# Reading a nanobody interface on a DUF5666 domain

The target is a DUF5666 domain-containing protein from Candidatus Kaiserbacteria, and the sequence used may represent a single domain of it. The binder is a 118-residue nanobody (VHH).

Target: MREIHIANNGLMLLRGATVVSNSFGVIRVSMKWGFADFTWQIHTAPGTKFFTSKGEKETVEDIAAGDTVTVTGMLTGNGEEPTIVAEFVSEK

Starting nanobody: QVQLQESGGGLVQAGGSLRLSCAASGYYNSLSLMGWYRQAPGKEREFVAAIFDFGITSYADSVKGRFTISRDNAKNTVYLQMNSLKPEDTAVYYCAATESPSDEYDYWGQGTQVTVSS

In silico complex, binder last:
């Protein structure tokens, strides 16, 4: 199930995004809506938490292309490939 | 209910430009995603471009670099700037919108004809 929520302050939830790449902790994800393909850069901070699908802690290096993730964090920027500064990244 | 009204269509020579507008009216909380679709005679409706209220965009490959989507959130109006038009861009252009992002749009306009002559 795909889901996008944006709060007034820019806090964003992306549920069901597909990881396109993870180059040294700069993660790109995509999500499709009626053939529209939206992409985002996921930037991490020291406090960013990563979880498996079972809720177990993991690290940014465990996120691989093709994975389905849920991302929560602050949206920064707009346009075709904006940035989310992630608070949480959870695998499916 | 929300009503979507497209405008700005017409006849234009290849290489020319047009700007489409789509204004939303009626009662709604917000329109989070707005977009443009088109349908040529005998073809299926196809995606052109979409934009979230926070300015995140997507384009079909066939229009990237030529078309630009934008919106004015205060007016709940979405625009499609179409440059370097080709005969294959000829279609009825439909505006679509949703209050809540999902797999389907809640509202569709009636369409505006764009005809590009060679």
């Amino acid at each position: 199930m795909r889901e996008i929520h944006i709060a007034n302050n820019g806090l964003m939830l992306l549920r069901g995004a597909t990881v396109v790449s993870n180059s040294f902790g700069v993660i790109r994800v995509s999500m499709k809506w009626g053939f529209a393909d939206f992409t985002w850069q996921i930037h991490t901070a020291p406090g960013t938490k990563f979880f498996t699908s079972k809720g177990e802690k993991e690290t940014v290096e465990d996120i691989a292309a093709g994975d389905t993730v849920t991302v929560t964090g602050m949206l920064t920027g707009n346009g075709e490939e904006p940035t989310i500064v992630a608070e949480f990244v959870s695998e499916k | 209910q929300v009503q979507l009204q497209e405008s700005g269509g017409g006849l234009v020579q290849a290489g020319g430009s047009l700007r489409l507008s789509c204004a939303a009216s009626g009662y709604y909380n917000s329109l989070s995603l707005m977009g443009w679709y088109r349908q040529a005679p005998g073809k299926e409706r196809e995606f052109v471009a979409a934009i979230f209220d926070f300015g995140i965009t997507s384009y079909a490959d066939s229009v990237k670099g030529r078309f630009t989507i934008s919106r004015d959130n205060a007016k709940n109006t979405v625009y499609l700037q179409m440059n370097s038009l080709k005969p294959e861009d000829t279609a009825v252009y439909y505006c679509a919108a949703t209050e809540s992002p999902s797999d389907e749009y809640d509202y569709w306009g009636q369409g505006t004809q764009v005809t590009v002559s060679s």

The site centres on target residues W33 to F38, flanked by a strand carrying I4 and I6 and a loop carrying G79 and E80. Initially, the nanobody's CDR2 meets F38 and both flanks, CDR1 touches F38, CDR3 reaches W33 and R2, and the framework meets G34 to A36. Numbering is sequential along each chain and follows no antibody scheme.

All structures and outcomes here are computed rather than measured, with each substitution's effect inferred from how a structure prediction model rates the interface. Every variant is built on and compared with the template, the best design so far.

## 1. F54Y/S58N

In CDR2, F54 rests on target I6, while S58 hydrogen-bonds to the backbone of target D37 and lies against F38. The variant ranks worse and is set aside. It has no reliable pose, so its contacts cannot be read. Both substitutions add polar bulk, which may crowd either position.

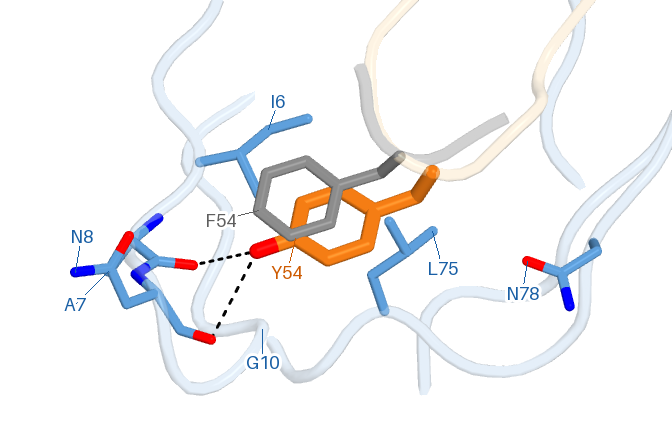
F54Y near target I6, A7, L75 and N78, with the old side chain gray, the new one orange and target residues blue. Dashes in these pictures mark polar contacts in a single prediction; the description keeps to bonds found in a majority of the models.

## 2. F52N

The CDR2 residue F52 contacts target I4 and F38. With asparagine here the modelled interface improves, and this becomes the template.

The pose shifts: N52 meets target W33, binder S32 hydrogen-bonds to that tryptophan, and binder L33 gains contact with target G34 and F35. Binder Y37 loses its hydrogen bond to G34, and binder D103 its salt bridge to R2. Removing the ring probably lets CDR1 settle closer to the target.

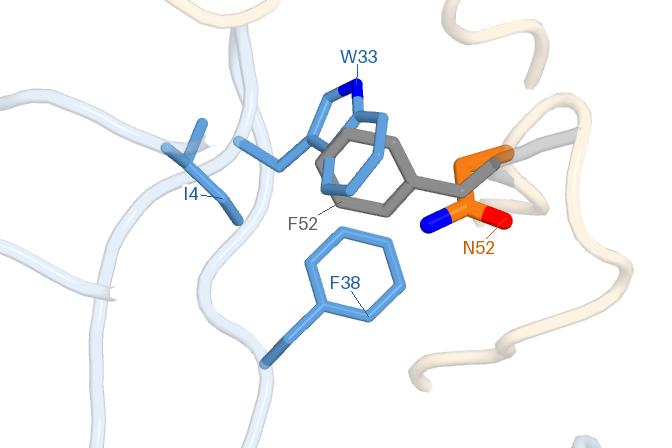
F52N with target I4, W33 and F38.

## 3. E104D

E104, in CDR3, has no persistent target contact. Shortening it leaves the ranking essentially unchanged, so the template stays. D104 forms a salt bridge with target R2, and binder T98 settles against G34. The charge pair may be too exposed to water to add much.

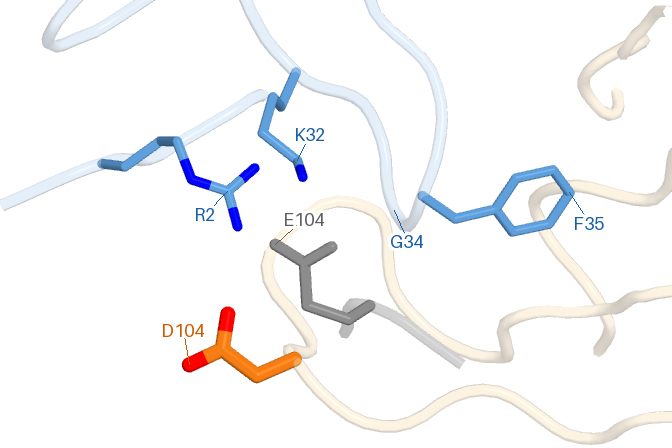
E104D with target R2, K32, G34 and F35.

## 4. T98Y

T98 in CDR3 only grazes target G34 and F35. The tyrosine variant is a poorer predicted binder and is dropped. No dependable pose emerges, and one possibility is that the space beside this target turn cannot hold an aromatic ring.

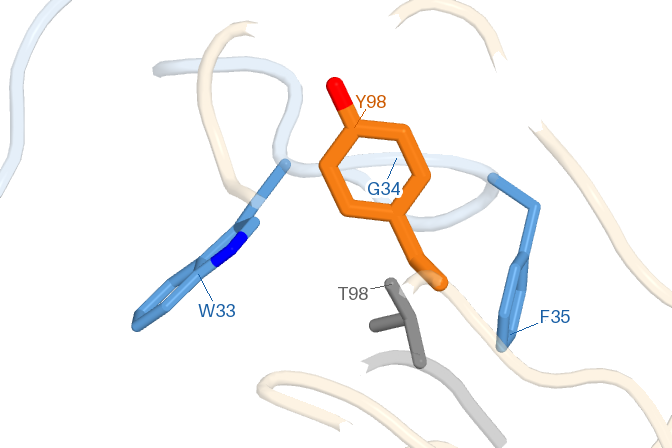
T98Y with target W33, G34 and F35.

## 5. N52D/S58D

Binder N52 lies against target W33, and S58 engages F38 and the D37 backbone. The double variant ranks far worse and is discarded. The model cannot place it with confidence. Carboxylates are costly to bury against aromatic rings, and D58 could also repel target D37, though neither substitution is tested alone.

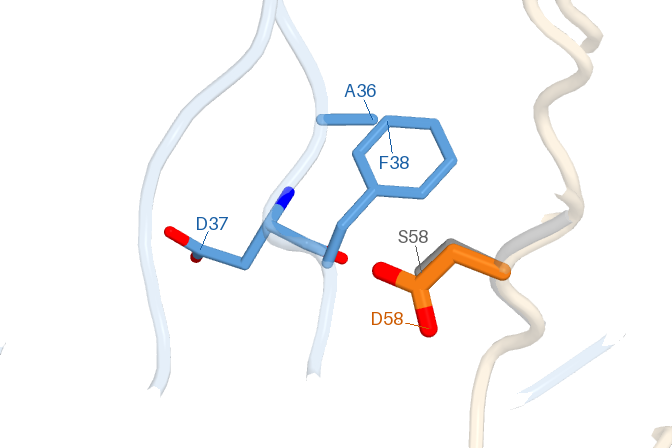
S58D laid onto the template's pose, with target A36, D37 and F38.

## 6. T57A

T57 in CDR2 pairs backbone to backbone with target G79 and hydrogen-bonds to the E80 backbone. The modelled interface deteriorates, so threonine stays.

A57 merely brushes target F38, G79 and E80, and binder G55 also loses its backbone bond to G79. Threonine's β-branched side chain favors an extended backbone, which may keep CDR2 aligned with the target loop.

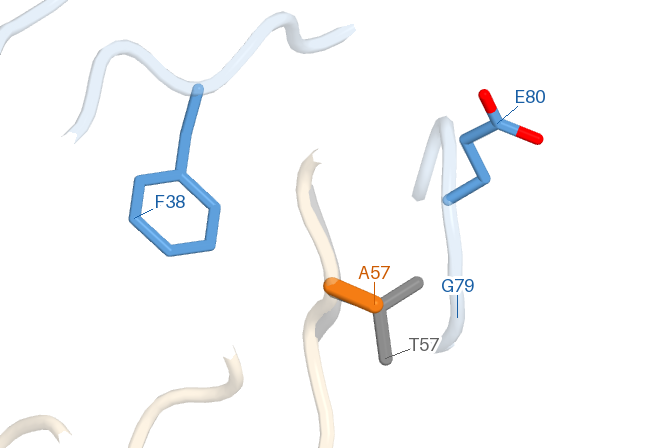
T57A with target F38, G79 and E80.

## 7. D103Q

In the current template, the CDR3 residue D103 makes only glancing contact with target G34. Glutamine ranks about the same and is not adopted. Its contact with G34 is equally faint, suggesting that the charge here matters little in this pose.

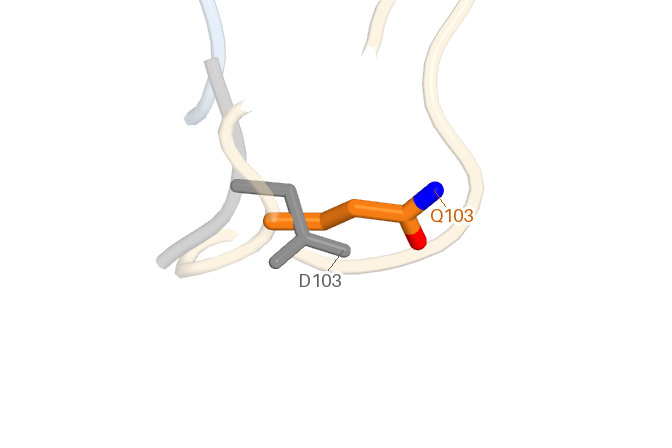
D103Q, with no target residue close enough to be drawn.

## 8. S102N

S102 in CDR3 makes no lasting contact with the target. This substitution is expected to enhance affinity and is carried forward alongside F52N. N102 lies against target I4 and hydrogen-bonds to its backbone. The longer amide side chain apparently reaches a strand edge that serine cannot.

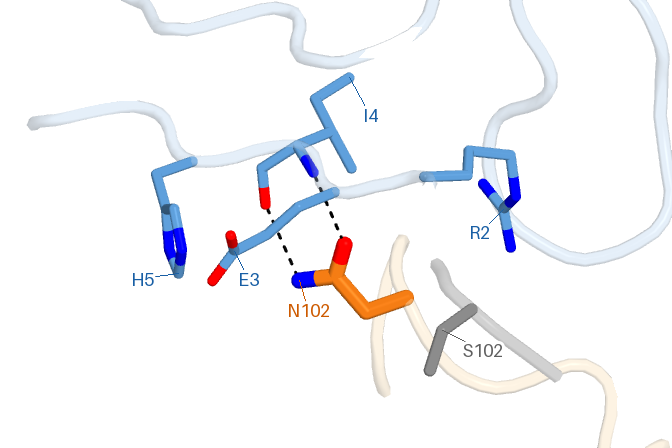
S102N with target R2, E3, I4 and H5.

## 9. S100M/P101V

Within CDR3, S100 skims target G34, while P101 contacts I4 and W33 and shares a backbone hydrogen bond with G34. The result is a far poorer predicted binder, and the template stands.

V101 keeps proline's contacts, and M100 finds no stable partner. However, binder N102 loses its bond to the I4 backbone, and binder I56 loses touch with target L75. A change in loop shape is plausible, but either substitution could cause it.

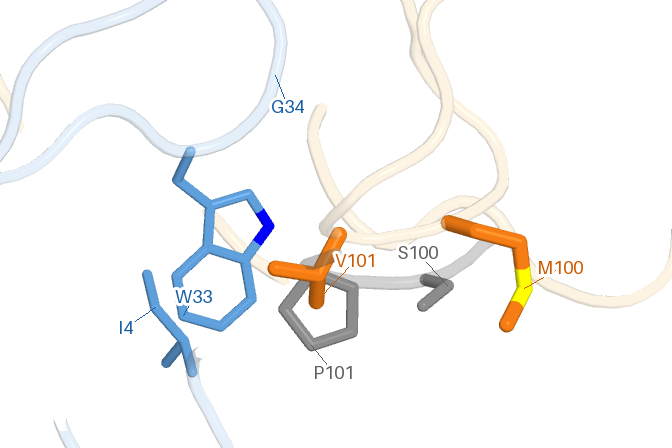
S100M/P101V with target I4, W33 and G34.

## 10. P101H

Here P101 is replaced alone, at its position against target I4, W33 and the G34 backbone. The variant ranks worse, so proline is retained.

H101 keeps only the W33 contact. The N102 bond and the I56 contact vanish again, and binder F54 leaves target W33. Both variants lacking proline lose the N102 bond, suggesting that its rigid ring positions the neighboring asparagine.

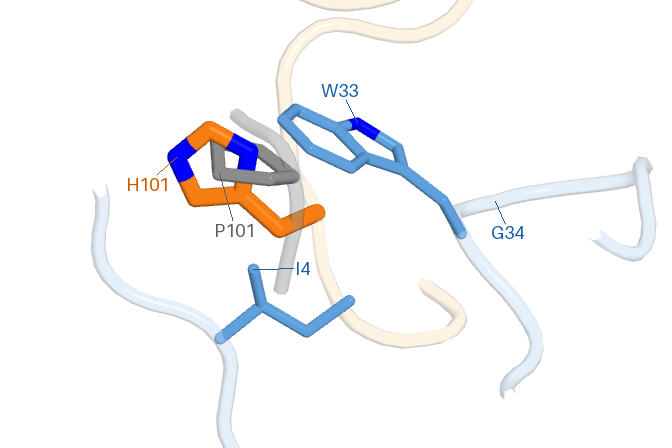
P101H with target I4, W33 and G34.

## 11. L33I/T57S

Binder L33, in CDR1, sits against target W33, G34, F35 and F38, while T57 bonds to the G79 and E80 backbone. Together the substitutions are expected to reduce affinity, and neither is kept.

I33 loses G34, and S57 keeps the G79 bond but loses the one to E80. Binder A50 gains contact with target F35. Serine lacks β-branching, as alanine does, but the altered shape at position 33 could equally be responsible.

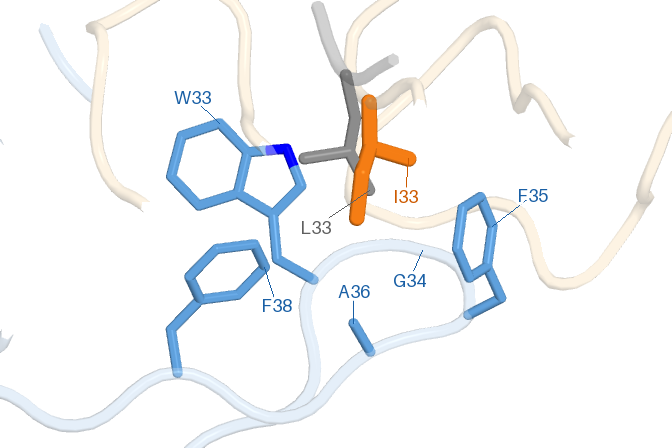
L33I with target W33, G34, F35, A36 and F38.

## 12. A97P/S100N

These CDR3 residues lie at the fringe of the interface, A97 just reaching target F35 and S100 just reaching G34. The modelled interface deteriorates sharply, and the pair is rejected. The pose is too uncertain to interpret. Proline could distort the base of CDR3, although the other variant that enlarges S100 also fares much worse.

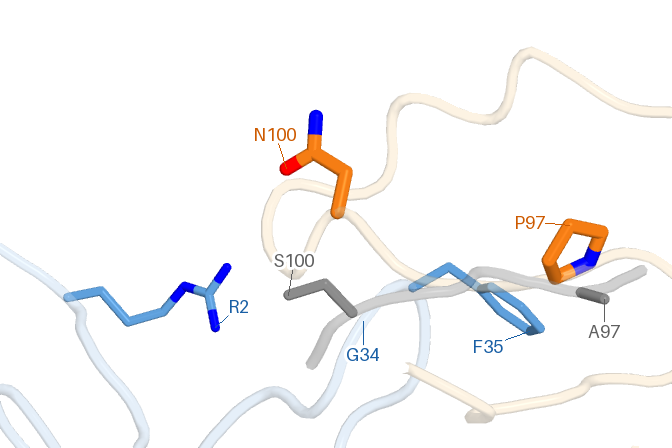
A97P/S100N laid onto the template's pose, with target R2, G34 and F35.

## 13. T57D

This substitution puts a negative charge in place of binder T57, which bonds to the backbone of target G79 and E80. It ranks worse, leaving the template unchanged.

D57 has only a faint contact with F38. Binder G55 loses G79 and Y59 loses E80, although S32 gains a backbone hydrogen bond to target W33. Aspartate is not β-branched and may repel the acidic target loop.

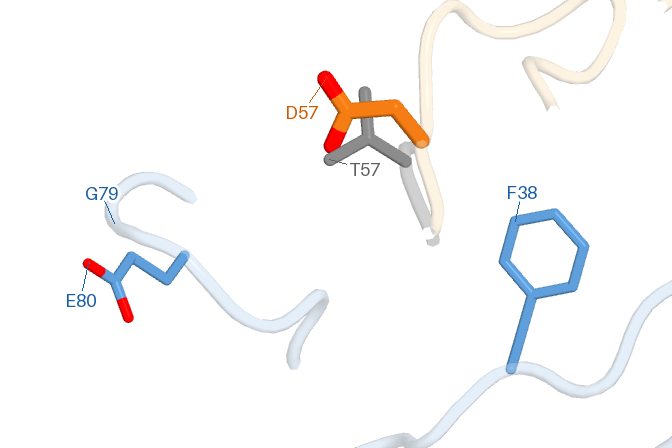
T57D with target F38, G79 and E80.

## 14. L33R

Binder L33 nestles among target G34 and the rings of W33, F35 and F38. Arginine is expected to reduce affinity greatly and is not kept. No credible pose is found. A long, charged side chain is probably hard to accommodate in this confined space.

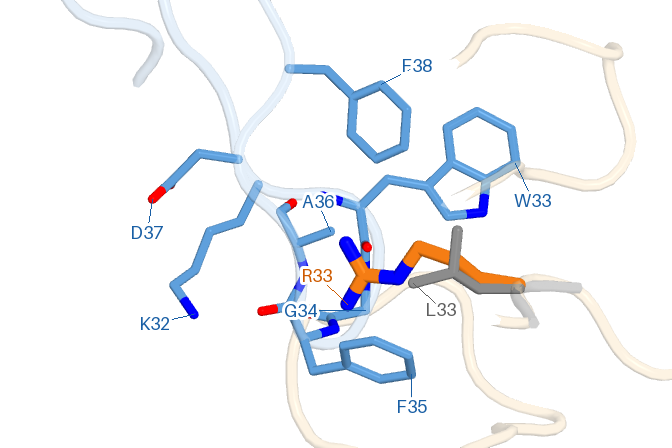
L33R laid onto the template's pose, with target residues K32 to F38.

## 15. L33N/T57I

This variant replaces binder L33, beside the target's aromatic cluster, and T57, bonded to the G79 and E80 backbone. It ranks far better and becomes the template.

N33 retains contact with target W33, F35 and F38 and adds a hydrogen bond to the W33 backbone. I57 preserves the backbone pairing with G79 and lies against G79 and E80. Binder S32 now presses on W33 and A50 on F35 and F38, while P101 gives up its bond to G34.

Asparagine likely satisfies a backbone group that leucine cannot, and isoleucine keeps the β-branch while adding nonpolar surface. Neither is tested alone, so the credit belongs to the pair.

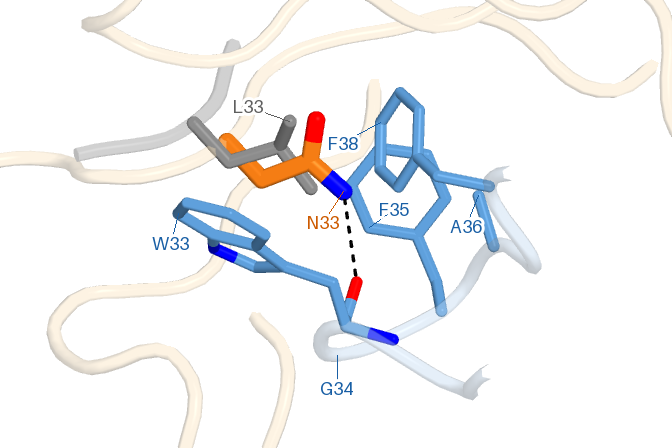
L33N with target W33, G34, F35, A36 and F38.

## 16. D103S/E104D

Neither D103 nor E104 in CDR3 holds a consistent target contact in this template. The ranking hardly moves, and the template is retained. S103 and D104 likewise remain unengaged, consistent with positions that face solvent.

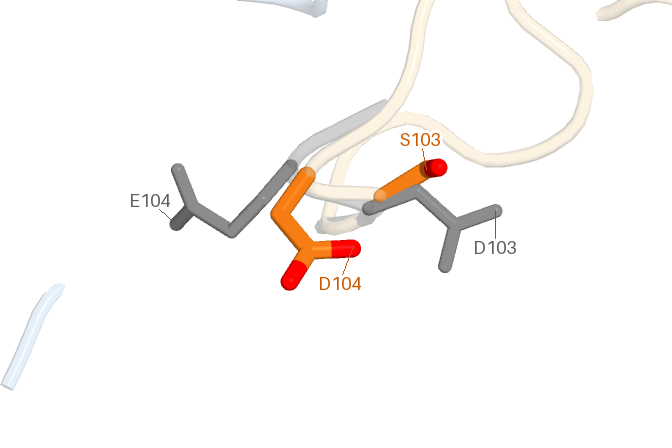
D103S/E104D, with no target residue close enough to be drawn.

## What this target wants from a binder

The best design is variant 15, carrying L33N/F52N/T57I/S102N. It ranks far better than the starting nanobody, and its interface is predicted with confidence.

Final nanobody: QVQLQESGGGLVQAGGSLRLSCAASGYYNSLSNMGWYRQAPGKEREFVAAINDFGIISYADSVKGRFTISRDNAKNTVYLQMNSLKPEDTAVYYCAATESPNDEYDYWGQGTQVTVSS

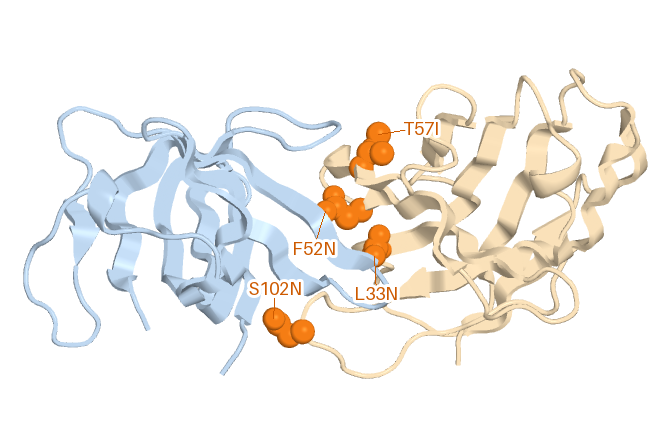
The final complex, with the target pale blue, the binder pale orange and side chains that differ from the start shown as orange spheres.

The predictions favor compact, uncharged side chains around the target's W33, F35 and F38. Asparagine suits binder position 52 and, in combination with I57, position 33. Binder S32 and A50 fit alongside, while Y37 and D106 hydrogen-bond to the F35 backbone.

Along the target's G79 and E80, the models favor a β-branched residue at binder position 57, with backbone pairing from both 55 and 57. Nearby, binder I56 covers target F38, W40 and P82, F54 covers I6 and W33, and S58 bonds to the D37 backbone. At target I4, the preferred arrangement is binder P101 followed by N102, whose amide can reach the strand's backbone.

The predictions argue against arginine at binder position 33, a return to phenylalanine at 52, alanine or aspartate at 57, tyrosine at 98, and replacing P101. Substitutions at 54, 58, 97 and 100, and aspartate at 52, appear only in pairs that rank worse, so the caution there is less certain. Positions 103 and 104 tolerate the polar replacements tried but offer no predicted gain, even when a salt bridge forms.